The target was a cyclic-phosphate processing Receiver domain-containing protein from Cytophagales.

Target sequence: MTNYKLYIDDIRTPKTSGWVVVRSFDEFVYTIKRKGIPSEISFDHDLGWDYINNQEMKSGYDCAKWLVENDILIQNFNVHSANPVGAKNISCLLENFIRFKEKYEYA

Starting nanobody, numbered sequentially along the chain: QLQLVESGGGLVQAGGSMRLSCAASGFSTGRSMGWHRQAPGKQRELVAKINALGTKYDDSVKGRFTISRDNTKNTVYLQMNSLKVEDTAVYYCAAIYISDYLLSPYWGQGTQVTVSS

The predicted pose of the binder on its target:
């Protein structure tokens, strides 16, 4: 059991206390590598614009995809994004991963 | 186009060593990759896994097998030392395939490892 909750959002902070806040995909990955797997994640989808490379920053969906690609199971999550397509993609991916782990014996 | 290609299997005497390779095409580098094996009449079992957080081994191979990777070639390796007859199996490389939010296992064709006494 991990001892922290993780909130990914480029601008906003959570309304309640007790969250570790990260502002980008890179910080999301770094934090999980350093602190371990959080007990809960709250996702935004839109994480801003990369002005150096003139493209969108990696999104909350990319964070969720990174978890699945690395076989990291998060059972307790929510999506606080106002982007309905992004929110659905994050939620469906992580819910499907829970069912996938129940069906297939990947460690 | 996605592809996992295992190589390096063959015949080896007990106590010997062998190195398996899994070349991954179309998969992102640095992601979770696993080696599984299936002996005749047995279920496929996880042998070793590598991801961004580290490595994991089945107890039966711990200390004898080492999983590693070369991200410049998008290739994962399984170094197998102190081989035993019970290590005889078809060894499969595995990854999780993601399309939007749909998931499925993706397996290579396998490579036979035969350990003779």
């Amino acid at each position: 059991m991990t001892n922290y909750k993780l909130y990914i959002d480029d601008i906003r902070t959570p309304k309640t206390s007790g969250w570790v806040v990260v502002r980008s995909f890179d910080e999301f990955v770094y934090t999980i590598k350093r602190k371990g797997i959080p007990s809960e994640i709250s996702f935004d989808h839109d994480l801003g614009w990369d002005y150096i490379n003139n493209q969108e920053m990696k999104s909350g969906y990319d964070c969720a995809k990174w978890l699945v690609e690395n076989d990291i199971l998060i059972q307790n999550f929510n999506v606080h994004s106002a982007n309905p397509v992004g929110a659905k993609n994050i939620s469906c991916l992580l819910e499907n991963f829970i069912r996938f782990k129940e069906k297939y014996e990947y460690a | 186009q996605l592809q996992l290609v295992e190589s390096g299997g063959g015949l080896v005497q007990a106590g010997g060593s062998m190195r398996l390779s899994c070349a991954a095409s179309g998969f992102s580098t640095g992601r979770s990759m696993g080696w599984h094996r299936q002996a005749p009449g047995k279920q496929r079992e996880l042998v070793a896994k590598i991801n961004a957080l580290g490595t994991k081994y089945d107890d039966s191979v711990k200390g004898r097998f080492t999983i590693s990777r070369d991200n410049t070639k998008n290739t994962v390796y399984l170094q197998m030392n102190s081989l035993k007859v019970e290590d005889t199996a078809v060894y499969y490389c595995a990854a999780i395939y993601i399309s939007d939010y749909l998931l499925s296992p993706y397996w290579g064709q396998g490579t036979q490892v035969t350990v003779s006494s």

All structures and shifts in binding described here were computed, and none was checked by measurement.

For the binder carrying S to T at position 32 and N to L at position 51, predicted association was on par with the starting design, which remained the incumbent. In CDR1, T32 kept the backbone hydrogen bond to target E69 and added a bond to target N70. In CDR2, position 51 and neighboring A52 both lost their bonds to N70, so gains and losses may have canceled.

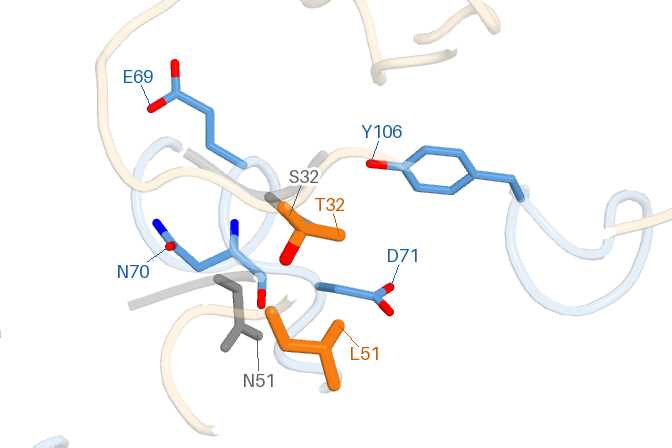
S to T at position 32 and N to L at position 51 beside target E69, N70 and D71, with old side chains gray, new ones orange and target residues blue. Only one of the repeated predictions is pictured each time, with dashes for its possible hydrogen bonds; the text counts only contacts that most of the models share.

Against the incumbent, I to Y at position 98 likely tied on predicted binding. This CDR3 residue left target V68 for K65 and E69, hydrogen bonding to the latter. Among other shifts, binder D100 lost its backbone bond to target Y61, perhaps offsetting that gain.

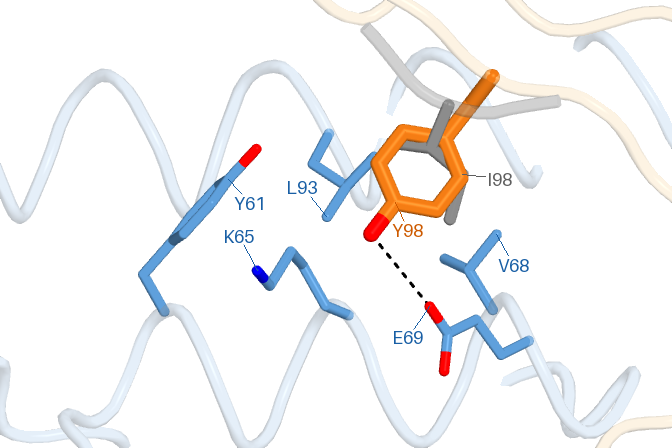
I to Y at position 98, with target K65, V68 and E69.

Changing S to N at position 32 and S to I at position 104 seemed to hurt modelled binding. N32 held the backbone bond to target E69 but no longer rested against N70, and position 104 lost its glancing contact with target F100. Binder I96 and P105 also lost contact with target F97 and Y104, respectively.

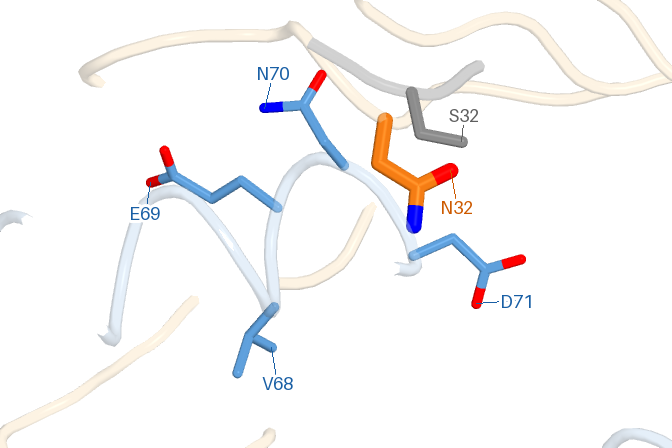
S to N at position 32, with target E69 and N70.

The variant with Y to T at position 101 was predicted to bind more avidly, and it became the incumbent. Like tyrosine, threonine lay against target N89, C92 and L93 and bonded to N96 through its backbone. A compact residue may suit this helical surface better, although the unchanged contacts did not explain the gain.

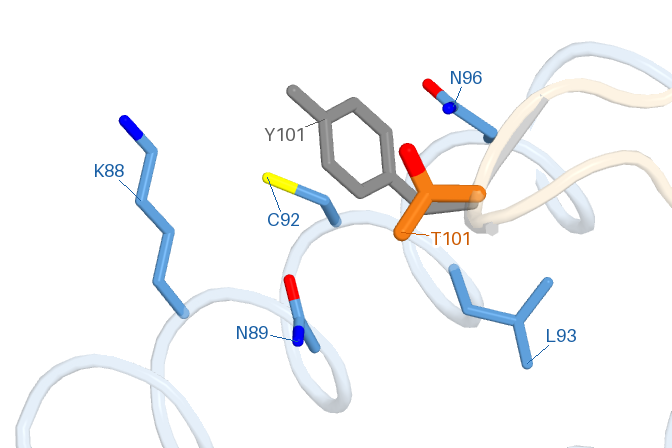
Y to T at position 101, with target N89, C92, L93 and N96.

With S to H at position 32 and T to Y at position 101 in place, the binder was expected to bind worse. H32 additionally reached target D71, and Y101 reached target K88. Those extra contacts evidently did not compensate for undoing the favorable threonine, and the histidine's own effect remained unclear.

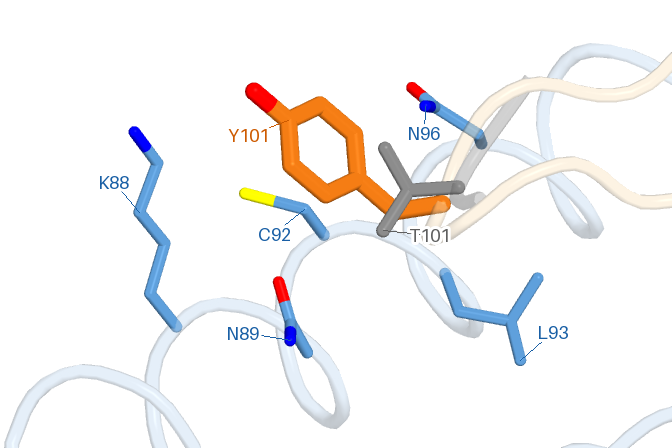
T to Y at position 101, with target K88, N89 and L93.

For the binder carrying I to L at position 98, computed association matched the incumbent's, so isoleucine stayed. Leucine exchanged target V68 for K65 and L93, while binder R31 gained a salt bridge to target E69 and binder T101 lost target N89. The site apparently accepted either aliphatic shape.

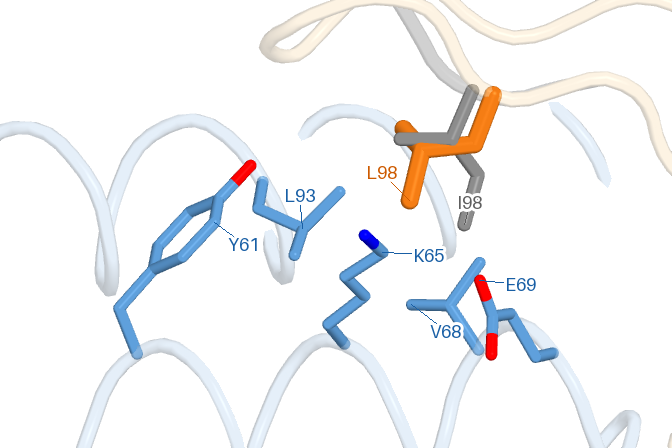
I to L at position 98, with target K65, V68 and L93.

Against the incumbent, G to T at position 30 with I to M at position 96 likely lost on predicted binding. T30 made a backbone bond to target N70, which glycine had only grazed. M96 kept target F97 and F100 but traded D71 and Y106 for V68, and binder L103 lost target L93. Disturbed CDR3 packing may have outweighed the new bond.

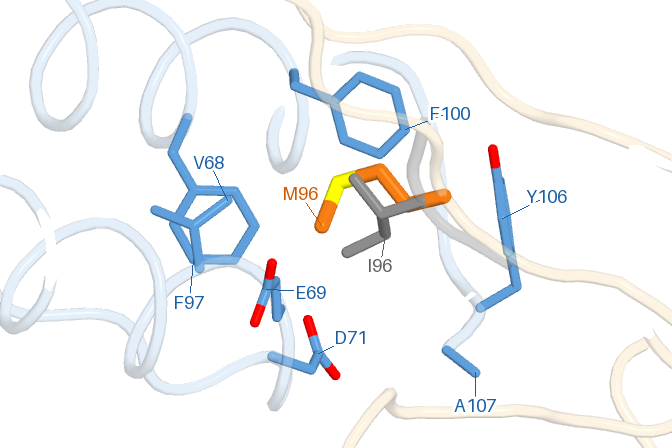
I to M at position 96, with target V68, F97, F100 and Y106.

The variant with R to Y at position 31 and I to Y at position 98 was predicted to bind far less avidly than the incumbent. Y31 still met target E69, but without a complementary charge. Y98 moved from target V68 to K65, and the adjoining loop lost its hold on target Y61, N89 and C92. Since Y98 had been tolerated in the starting design, suspicion fell on losing arginine or on the combination.

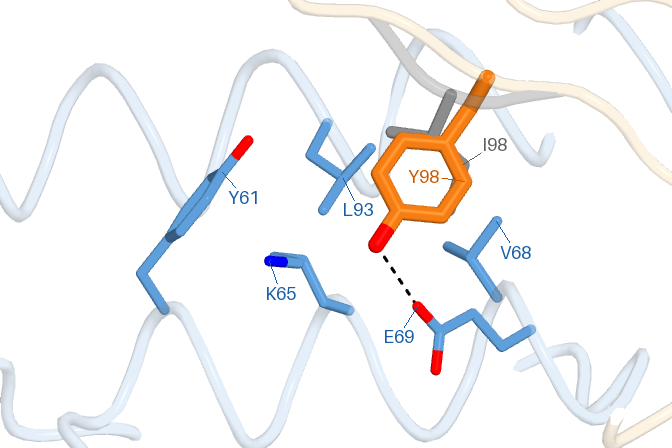
I to Y at position 98, with target Y61, K65 and V68.

With R to N at position 31 and I to Q at position 98, the modelled binder plausibly bound worse. N31 only brushed target E69, where arginine had made firm contact. Q98 kept target V68 and added L93, but placing an amide against these hydrophobic residues may have carried a desolvation cost.

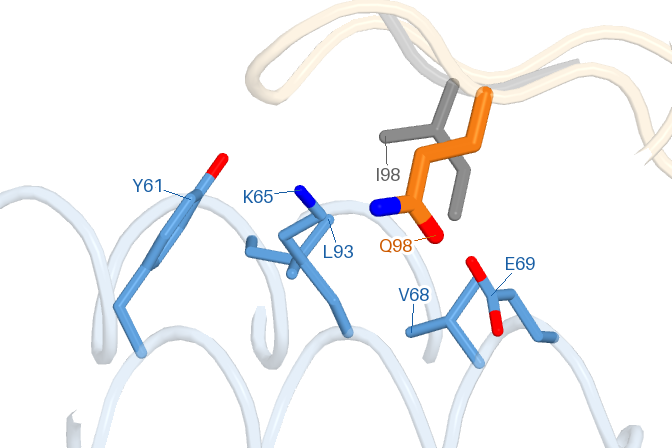
I to Q at position 98, with target V68 and L93.

For the binder carrying R to H at position 31 and S to Q at position 32, predicted association was disfavored relative to the incumbent. Contacts with target E69 and N70 survived, and Q32 added target D71, so no lost contact explained the result. Histidine, being mostly neutral, may have complemented this acidic patch less well than arginine.

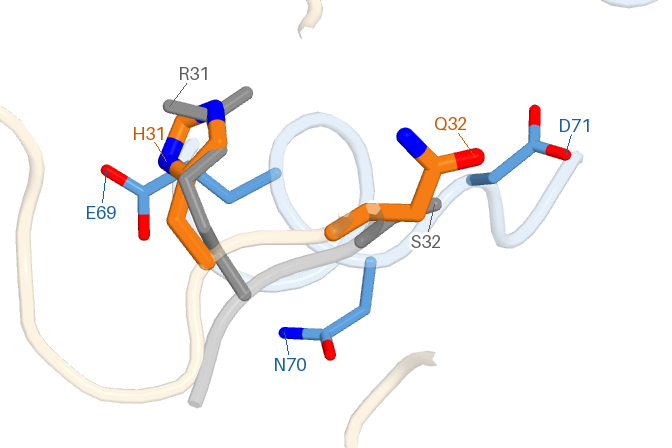
R to H at position 31 and S to Q at position 32, with target E69, N70 and D71.

Changing S to A at position 32 and L to M at position 103 seemed to help computed binding, and both were carried forward. A32 kept serine's contacts with target E69 and N70, suggesting the hydroxyl was dispensable. M103 occupied leucine's largely hydrophobic site among target V68, L93, N96, F97 and F100, while binder A52 gained target W66. Neither change could be credited alone.

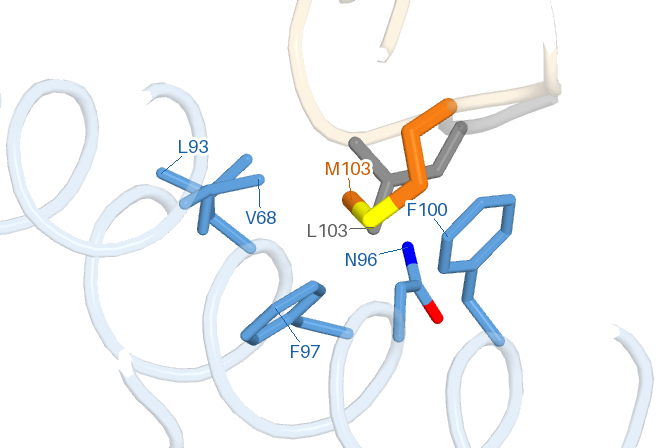
L to M at position 103, with target V68, L93, F97 and F100.

Against the new incumbent, R to N at position 31 with I to N at position 98 likely lost on predicted binding. N31 still touched target E69, but N98 gave up target K65, V68 and E69 and scarcely reached L93. The backbone bond to target Y61 also disappeared. A short polar residue probably filled isoleucine's place poorly, though the lost charge could also have mattered.

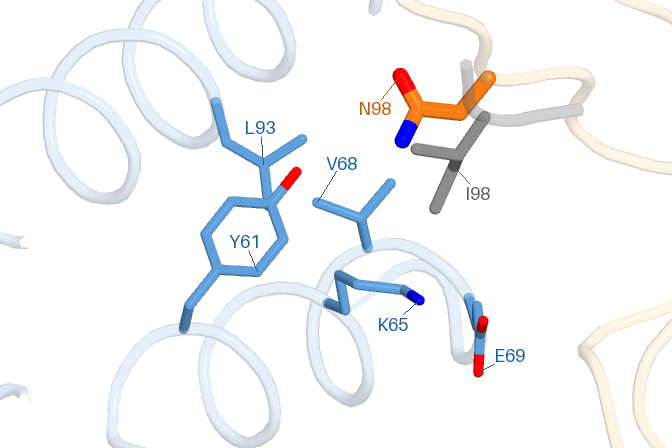
I to N at position 98, with target K65, V68, E69 and L93.

Changing L to F at position 53 and I to L at position 96 appeared to weaken modelled binding. In CDR2, F53 stayed on the hydrophobic patch of target I32, I37 and I72, swapping K33 for G36, while binder N51 and A52 lost packing. L96 traded target D71 for V68 and Y106. Both sites stayed hydrophobic, so shape was the likelier problem.

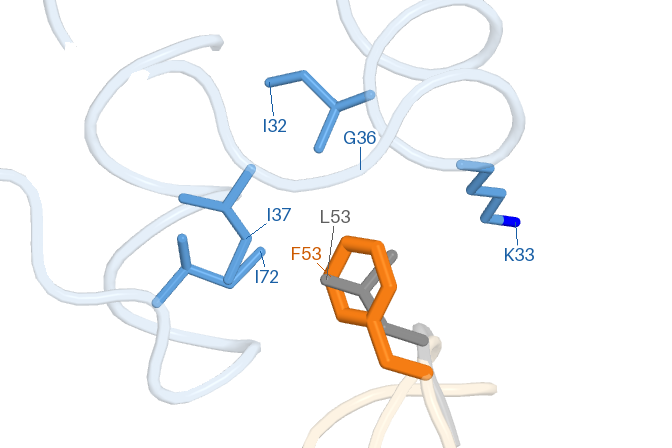
L to F at position 53, with target I32, G36, I37 and I72.

The variant with K to Y at position 56 was expected to bind about as well as the incumbent and was not kept. Neither side chain at this CDR2 position made lasting contact with the target, consistent with the tie.

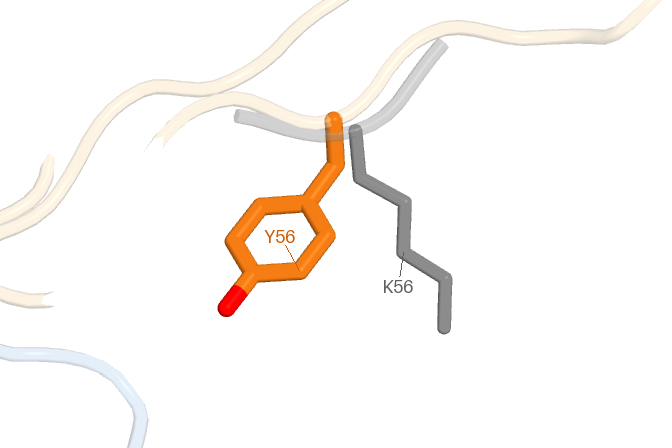
K to Y at position 56, with no target residue close enough to draw.

With D to G at position 100 and M to V at position 103, the modelled binder plausibly bound better, and it became the incumbent. G100 preserved the backbone bond to target Y61, which needed no carboxylate. V103 lost target L93 but retained V68, N96, F97 and F100. Binder K49 and A94 gained contact with target A107 and Y106, respectively, so the two smaller residues together may have let the binder settle differently.

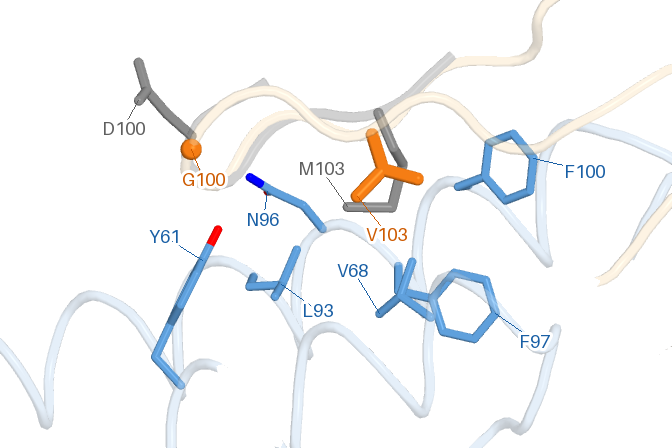
D to G at position 100 and M to V at position 103, with target Y61, V68, F97 and F100.

For the binder carrying A to V at position 94, predicted association was level with the incumbent's, and alanine stayed. At the base of CDR3, alanine had sat against target Y106, whereas valine only skimmed it. The added bulk bought no extra packing.

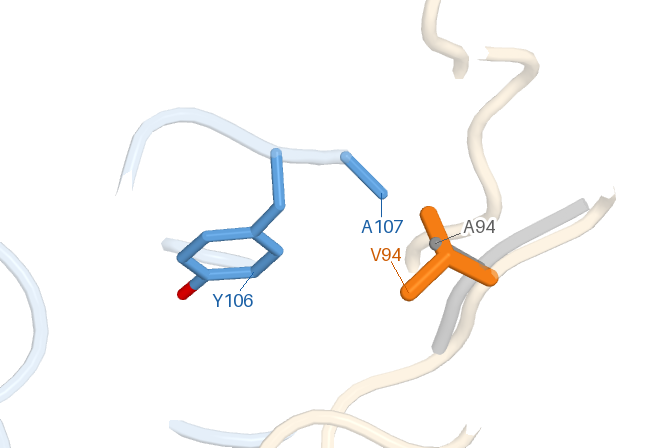
A to V at position 94, with target Y106 and A107.

Against the incumbent, M to I at position 33 with N to H at position 51 likely tied on computed binding, and neither was kept. Position 33 made no stable target contact either way. H51 stayed against target N70 but lost the hydrogen bond to its backbone, suggesting, as the earlier leucine had, that this bond was not essential.

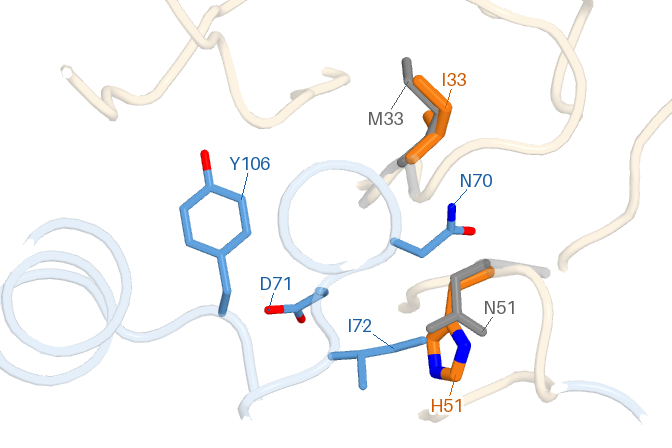
M to I at position 33 and N to H at position 51, with target N70 and D71.

Changing A to V at position 32 and P to L at position 105 seemed to hurt predicted binding. V32 kept the backbone bond to target E69 and spread onto D71 and Y106. L105 kept target F100 but exchanged Y104 for Y106, and binder I96 lost target F97. Either larger side chain could have unsettled CDR3 against these aromatics.

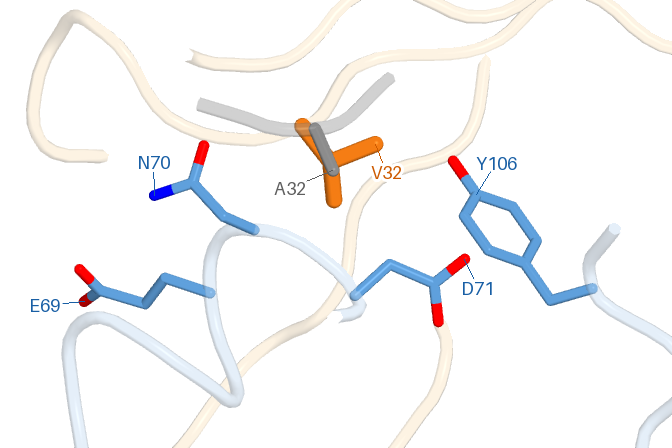
A to V at position 32, with target E69, N70, D71 and Y106.

The best design overall carried S to A at position 32, D to G at position 100, Y to T at position 101 and L to V at position 103. It was predicted to bind far better than the start, with a confidently modelled interface.

Final sequence: QLQLVESGGGLVQAGGSMRLSCAASGFSTGRAMGWHRQAPGKQRELVAKINALGTKYDDSVKGRFTISRDNTKNTVYLQMNSLKVEDTAVYYCAAIYISGTLVSPYWGQGTQVTVSS

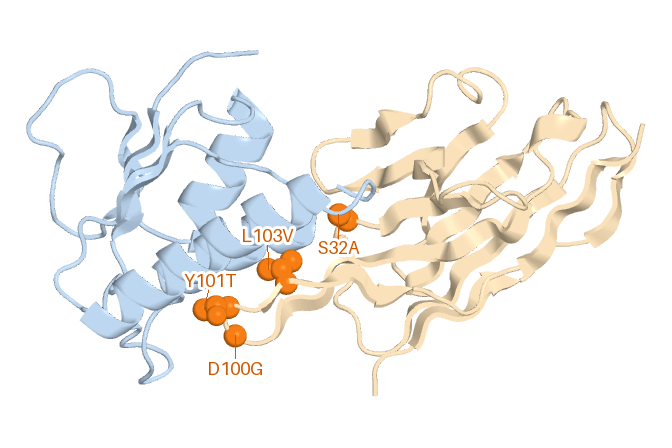
The final complex, with the target pale blue, the binder pale orange and side chains that differ from the start as orange spheres.

The predictions favored a CDR3 with hydrophobic residues of moderate size: binder I96, V103 and P105 against the target's aromatic cluster of F97, F100, Y104 and Y106, and isoleucine or leucine at position 98 near target K65. They preferred threonine to tyrosine at 101, the only gain isolated to one change, and accommodated glycine at 100. Those two positions bonded through their backbones to target N96 and Y61, respectively.

Outside CDR3, the favored binder paired R31 with target E69 and K49 with target D71, kept position 32 small, and laid L53 on the target's isoleucine patch and framework H36 against target Y106. The changes to avoid, all judged from paired changes, were replacing R31 or I96, putting an amide at 98, and going larger or more hydrophobic than threonine at 32. Additional contacts alone were a poor guide to predicted binding.